# An antibody Fv against a mycobacterial chagasin-domain protein

An arginine stands out from one strand of this site, placing a positive charge beside the small hydrophobic surface of a valine. Both belong to the target, a proteinase inhibitor I42 chagasin domain-containing protein from Mycobacteriaceae. None of these binders has been made or assayed, and all structures and outcomes are computed.

Target sequence: MALSLTERDDGRRIDVRVGDTIELRLPENAPAGYRWGVDSLDERLLELTETYGDYPGATGSAGVACFQLRVRAPGESVLRLDYRRSWEGDAGVLTRFSVEIAASSE

Starting Fv: VH: EVQLVQSGAEVKKPGSSVKVSCKASGYIFRLHDIHWVRQAPGQGLEWIGEIDPVSDKTNYNQKFKDRATLTVDKSTSTAYMELSSLRSEDTAVYYCARRIDWPQILGTLGIWGQGTLVTVSS VL: DIQMTQSPSSVSASVGDRVTITCKASQGIDDGLAWYQQKPGKSPKLLIYAANNLESGVPSRFSDSGSGTDFTLTISSLQPEDFATYFCQQALKIPLTFGGGTKVEIK

Here is the predicted structure of the unmutated complex.
Amino acid sequence: MALSLTERDDGRRIDVRVGDTIELRLPENAPAGYRWGVDSLDERLLELTETYGDYPGATGSAGVACFQLRVRAPGESVLRLDYRRSWEGDAGVLTRFSVEIAASSE
Amino acid sequence: EVQLVQSGAEVKKPGSSVKVSCKASGYIFRLHDIHWVRQAPGQGLEWIGEIDPVSDKTNYNQKFKDRATLTVDKSTSTAYMELSSLRSEDTAVYYCARRIDWPQILGTLGIWGQGTLVTVSS
Amino acid sequence: DIQMTQSPSSVSASVGDRVTITCKASQGIDDGLAWYQQKPGKSPKLLIYAANNLESGVPSRFSDSGSGTDFTLTISSLQPEDFATYFCQQALKIPLTFGGGTKVEIK
């Protein structure tokens, strides 16, 4: 099954099955130098298969950061992404996205 | 309903330590950092630090770095703040807090504990 | 560290008055400002986040204007329950820092 997650899913438990795919879409202001990046991903449970930006507008427009994941194994883990300018480290983290992934067998 | 419930008031002597607890309920504890803020009587608010329950990573206000220790116990959904080498100017109400759910400004504190008065006197 | 300078330190006003409180950051914080209300003996209560967004349940008489370094909290028509101390806070970078507070007293 294909699941779609957005910033509105932050802080939730997401029940999935092995073999499911997840598209995570998060608002991003790339012209200001801010990027979403993975901070915590359990590679035993989840495979990050693709990342890309979706920027439909003109110069200076906000867009969407997209993350494609595949559920590989049963278990529980935290999926967490940070929104920062990469050169500022933890002090420059503007926000985070975090969900609890609970994967069951097919 | 999201709640942060803190331990009771304490009276301490200079040079001792205090450990304040903050029990969280109504949300998935490991998904949110816990912040600690204090307020001396009649004064403003002062951020002590924060802890990430997933990694146990801490960030401290430099003023408190050498005396404050933040920890979590994930099994009880409880955060702790320990302040050592207490002085009379450490007399304050100590709050735990959590950021708002959305929109996600990391430092915006929407959920507050009831506060714990720590009095340091000889 | 980003210093937050808040003024005035206190204000006396009557019910129905318009009250303004200013907050200045020592460097740009974009819209990363929050306002809190605190009544005696109580925890701070979030009023406004990300500069111009009212927290759920906060009356519409509360508003914020400004961006970057200069921000203003406005209470358009002061009510008896608005007697409190108000704090601004920059929420953009750690260490988180707060303004010194403004005590609003009802005449």

Numbering is sequential along each chain. Binder residues are marked heavy or light, and unmarked residues belong to the target.

## Heavy CDR2 and CDR1 on the strands

Modeling suggests that with heavy Val54→Leu the binder gains affinity. Valine rests against target Val78, while the longer leucine also reaches Arg80, which plausibly explains the gain. Elsewhere, the backbone of heavy Leu31 acquires a hydrogen bond to Arg80, and light Lys93 loses its salt bridge to Glu88. This mutant becomes the running best.

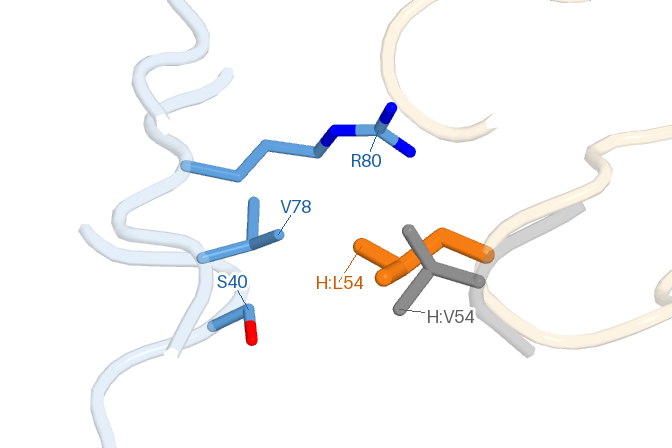
Heavy Val54→Leu, with the old side chain gray, the new one orange, and target Ser40, Val78 and Arg80 blue. These views use one predicted model apiece and draw its polar contacts as dashes; some don't hold up in repeat predictions, and the text doesn't count them.

Assuming the binder acquires heavy Asp52→Phe, the complex is predicted to be far less stable. Aspartate forms a salt bridge with Arg80, which a bulky, uncharged ring cannot do. The mutant cannot be placed reliably on the target, so its new contacts are unknown. The edit is dropped.

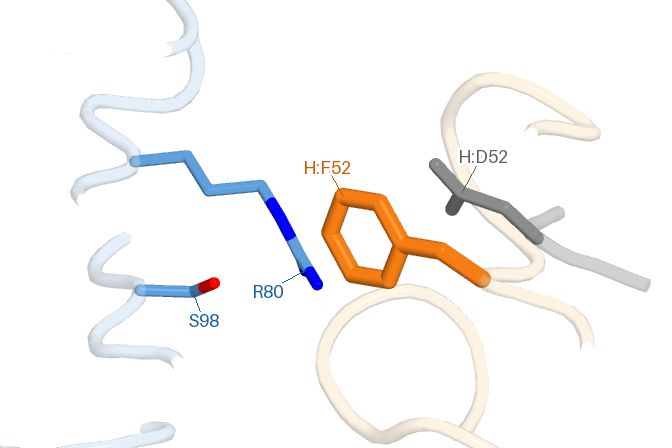
Heavy Asp52→Phe beside target Arg80 and Ser98.

Heavy Ile28→Pro is expected to lower affinity sharply. Isoleucine lies against Arg12, Arg13 and Glu100, whose side chains offer nonpolar stems beneath their charged tips. Proline only grazes Gly11 and Glu100. Lost packing is the likely cost, perhaps compounded by proline's constraint on the backbone, and isoleucine stays.

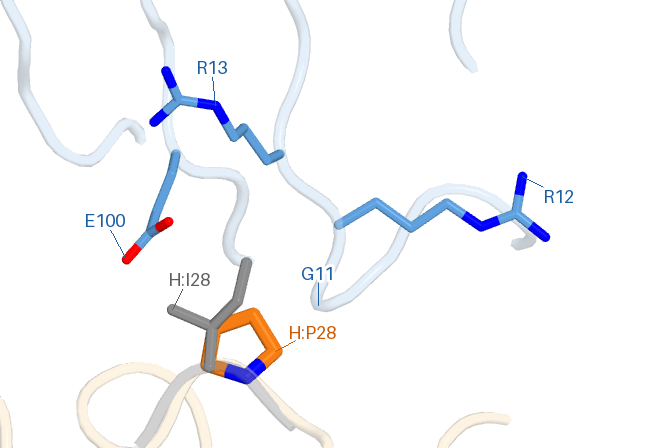
Heavy Ile28→Pro with target Gly11, Arg12, Arg13 and Glu100.

Consider heavy Asp33→Gly. It makes little difference to predicted binding. The salt bridge to Arg96 disappears and glycine makes no lasting contact, so this pair seems to contribute little overall, perhaps because pairing charges also costs them their water. The running best is unchanged.

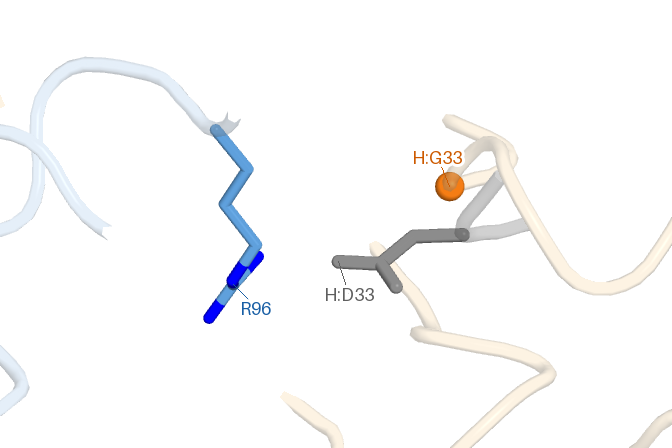
Heavy Asp33→Gly opposite target Arg96.

## Heavy CDR3 around Leu94 and Trp36

With heavy Leu106→Gln, modeling suggests that the binder retains its affinity. Leucine contacts Val93 and Leu94 and shares a backbone-to-backbone hydrogen bond with Leu94. Glutamine gives up Val93 but keeps both interactions with Leu94, and the bridge from light Lys93 to Glu88 returns. The edit is not carried forward.

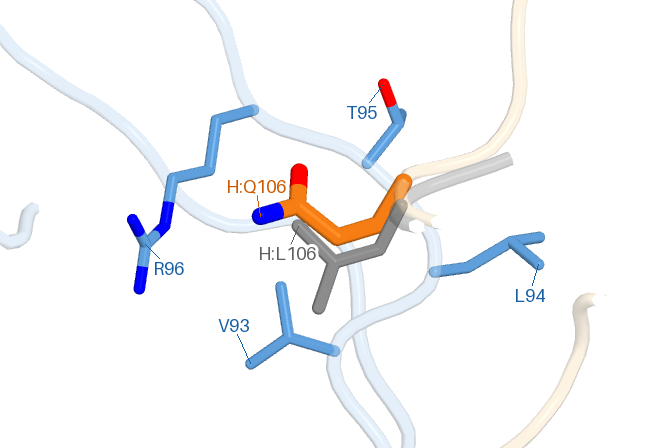
Heavy Leu106→Gln along target Val93, Leu94, Thr95 and Arg96.

If the binder takes heavy Leu106→Val, the modelled complex is about as stable as before. Valine preserves the packing against Val93 and Leu94 as well as the backbone bond. All three residues make that bond, which suggests that the main chain matters more here than the side chain. Leucine remains.

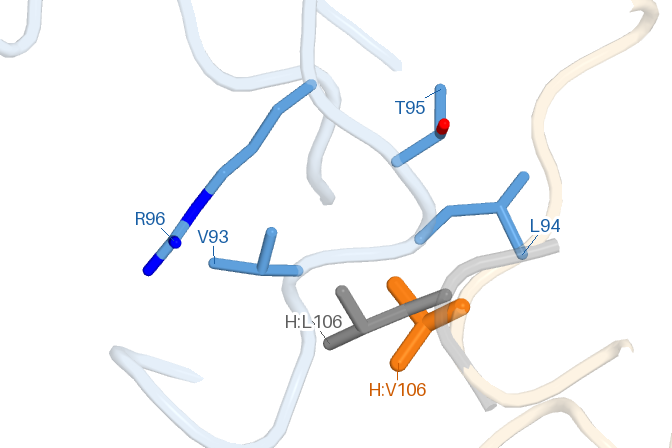
Heavy Leu106→Val along target Val93, Leu94, Thr95 and Arg96.

Heavy Trp102→Glu is expected to leave affinity roughly intact. Tryptophan spreads over Glu7, Asp10, Pro27, Trp36 and Thr95, whereas glutamate holds no consistent contact. New packing of heavy Pro103 on Glu7 and heavy Leu106 on Arg96 may compensate. The running best keeps its tryptophan.

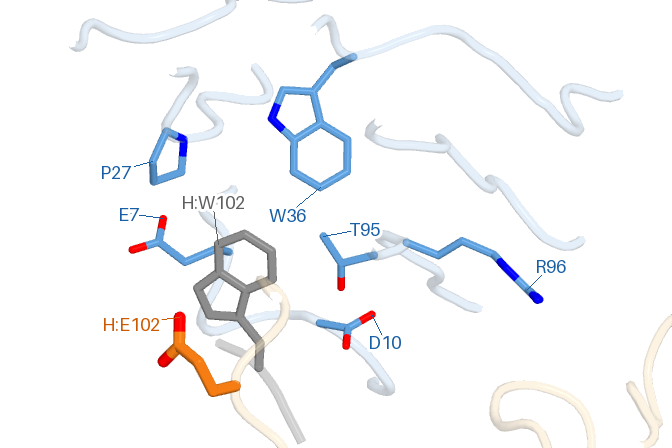
Heavy Trp102→Glu among target Glu7, Asp10, Pro27, Trp36, Thr95 and Arg96.

## The light chain and the Gly11 loop

Take light Asp30→Asn. Predicted binding hardly changes. Aspartate hydrogen-bonds to Tyr34 and pairs with Arg85, while the neutral amide only brushes them. Heavy Leu106 again picks up Arg96. These light-chain contacts appear dispensable, but the edit offers no advantage and is left out.

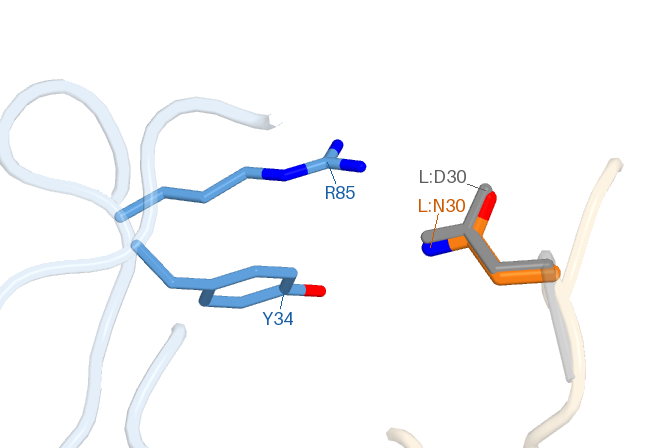
Light Asp30→Asn near target Tyr34 and Arg85.

Modeling indicates that heavy His32→Phe raises affinity. Histidine makes only glancing contact with Gly11 and Arg80, whereas phenylalanine settles against Gly11. Glycine leaves its backbone accessible, which may suit a flat, nonpolar ring. Heavy Leu106 gains contact with Arg96, and heavy Leu31 loses its backbone bond to Arg80. The edit joins heavy Leu54 in the running best.

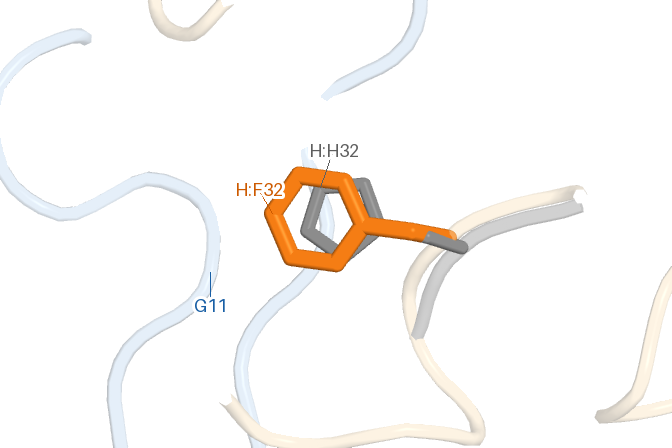
Heavy His32→Phe next to target Gly11.

Given light Glu55→Gln, the complex is predicted to be about as stable as before. Neither side chain engages the target consistently, so there is little direct interaction to change. The backbone bond from heavy Leu31 to Arg80 reappears without evident benefit, and the edit is not kept.

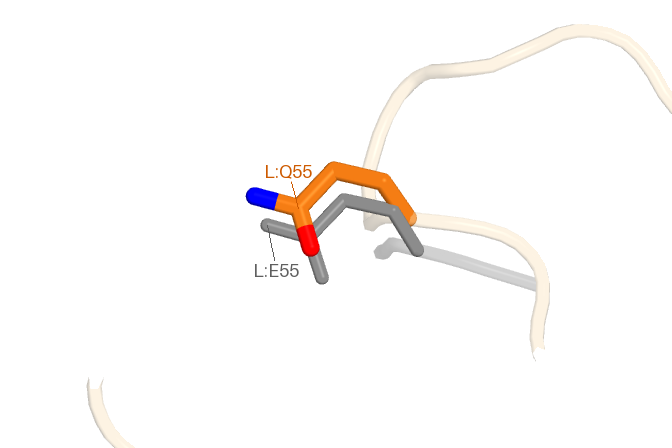
Light Glu55→Gln, with no target residue near enough to be drawn.

## Charged positions around Arg80, Arg96 and Asp90

Heavy Asp52→Gly is expected to cost a great deal of affinity. The salt bridge to Arg80 is lost, and glycine offers no steady contact in its place. Since glycine adds no bulk, the missing carboxylate is the simplest explanation that also covers phenylalanine. Aspartate stays.

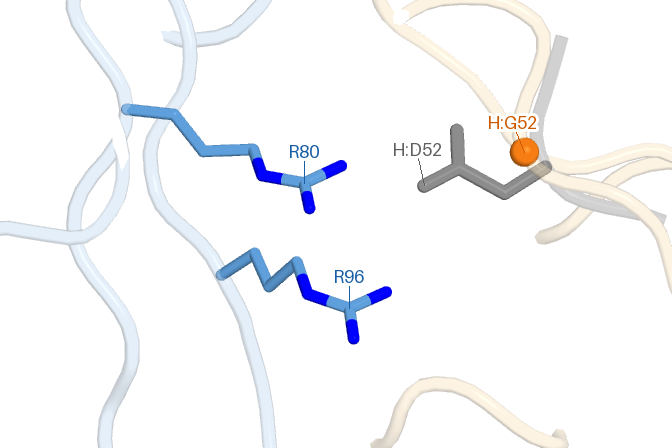
Heavy Asp52→Gly with target Arg80 and Arg96.

Turn to heavy Trp102→Arg. It weakens predicted binding. In the running best, tryptophan lies against Glu7, Pro27 and Trp36. Arginine merely skims Asp10 and Thr95, although heavy Pro103 gains contact with Trp36. Glutamate sheds the ring's packing too, so the contacts do not explain why only arginine suffers. The edit is dropped.

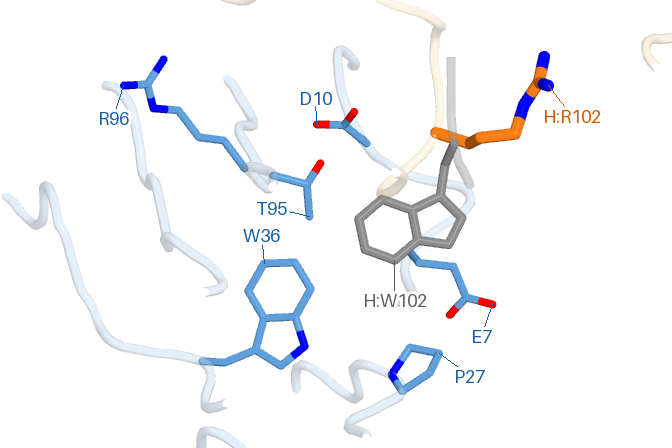
Heavy Trp102→Arg among target Glu7, Asp10, Pro27, Trp36, Thr95 and Arg96.

Modeling suggests that affinity holds after light Lys93→Gly. The lysine's bridge to Glu88 appears in some designs but is absent from the running best, and glycine has no regular partner either. There seems to be little to lose, and the running best stands.

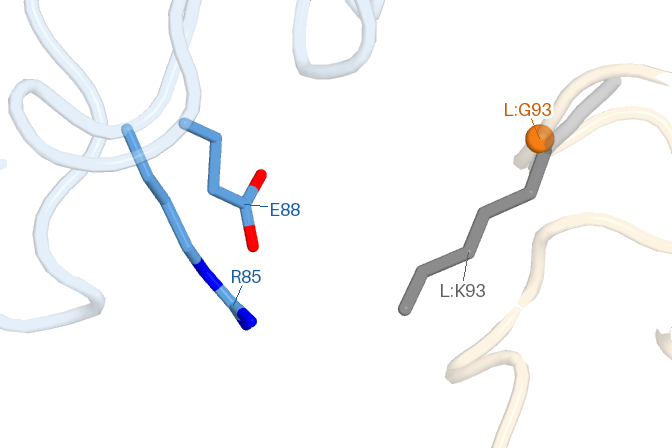
Light Lys93→Gly near target Arg85 and Glu88.

Assuming heavy Lys57→His, the computed stability of the complex stays about the same. Lysine pairs with Asp90 in a target loop, and histidine finds no lasting contact. This is apparently another salt bridge of little net value. Lysine is retained.

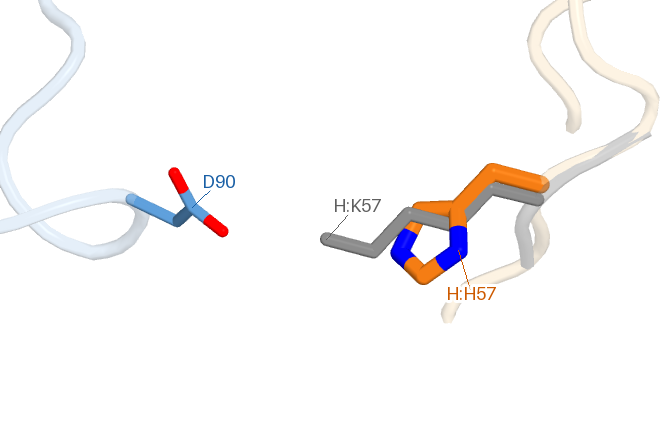
Heavy Lys57→His opposite target Asp90.

Heavy Asp52→Ser is expected to lower affinity. Serine replaces the salt bridge with a faint contact to Arg80. The penalty is smaller than with glycine or phenylalanine, perhaps because a small polar group partly stands in for aspartate, but all three mutants point to a need for the negative charge. The edit is set aside.

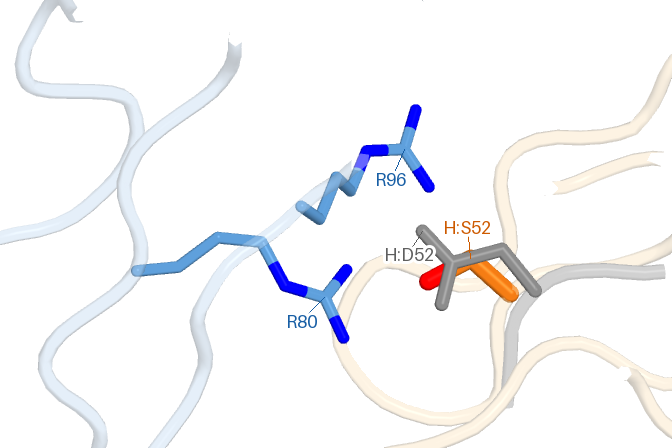
Heavy Asp52→Ser with target Arg80 and Arg96.

## The flanks at Arg13 and Asp39

Consider heavy Ile28→Thr. It weakens predicted binding severely. Threonine keeps contact with Glu100 but loses Arg12 and Arg13, and new packing of heavy Leu31 on Glu100 does not make up for it. Proline loses the same two arginines, which suggests that reaching them is isoleucine's main contribution. Isoleucine stays.

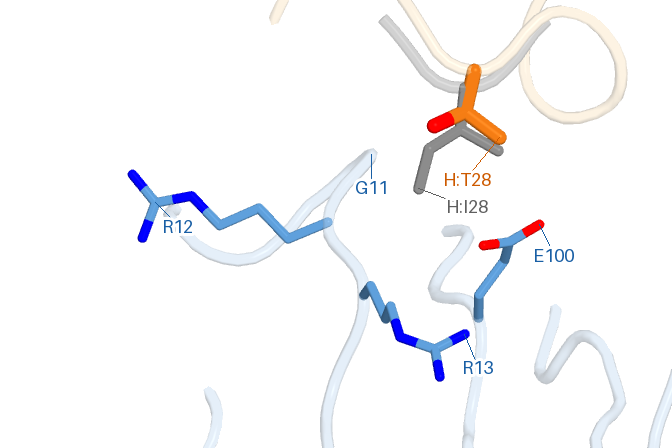
Heavy Ile28→Thr with target Gly11, Arg12, Arg13 and Glu100.

Modeling suggests that with heavy Ser55→Lys the binder gains affinity. Serine has no stable contact, while the longer lysine forms a salt bridge with Asp39 and a hydrogen bond to its backbone. These apparently outweigh the nearby like charge of Arg80. Heavy Leu31 also gains a backbone hydrogen bond to Ser98, and heavy Trp102 adds contact with Asp10. The edit is carried forward.

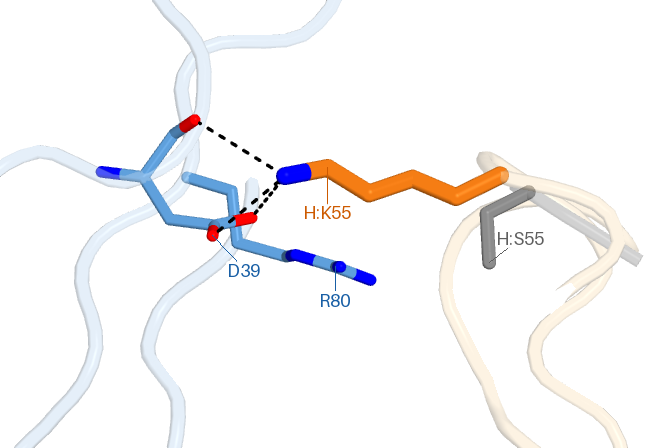
Heavy Ser55→Lys with target Asp39 and Arg80.

## The whole interface

The best design overall combines heavy Val54→Leu, heavy His32→Phe and heavy Ser55→Lys, and is predicted to bind far better than the start.

Its sequence: VH: EVQLVQSGAEVKKPGSSVKVSCKASGYIFRLFDIHWVRQAPGQGLEWIGEIDPLKDKTNYNQKFKDRATLTVDKSTSTAYMELSSLRSEDTAVYYCARRIDWPQILGTLGIWGQGTLVTVSS VL: DIQMTQSPSSVSASVGDRVTITCKASQGIDDGLAWYQQKPGKSPKLLIYAANNLESGVPSRFSDSGSGTDFTLTISSLQPEDFATYFCQQALKIPLTFGGGTKVEIK

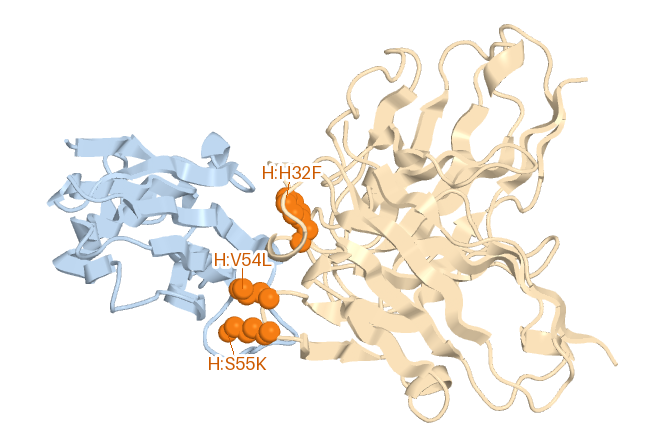
The whole final complex, with the target pale blue, the binder pale orange, and side chains that differ from the start as orange spheres.

The predictions favor an interface carried by heavy CDR1 and CDR2. The clearest requirements are aspartate at heavy 52, paired with Arg80, and a hydrophobic side chain such as isoleucine at heavy 28, long enough to reach Arg12 and Arg13. Around these, they favor leucine at heavy 54 across Val78 and Arg80, phenylalanine at heavy 32 against Gly11, and lysine at heavy 55 reaching Asp39.

Heavy 106 tolerates glutamine or valine, with its backbone bond to Leu94 intact in both. The salt bridges from heavy Asp33, heavy Lys57 and light Asp30 can each be given up singly at little predicted cost. Heavy Arg30, heavy Leu31 and heavy Arg99 also contact the target, but no mutant tests their importance. The predictions argue against removing the charge at heavy 52, placing proline or threonine at heavy 28, and putting arginine at heavy 102.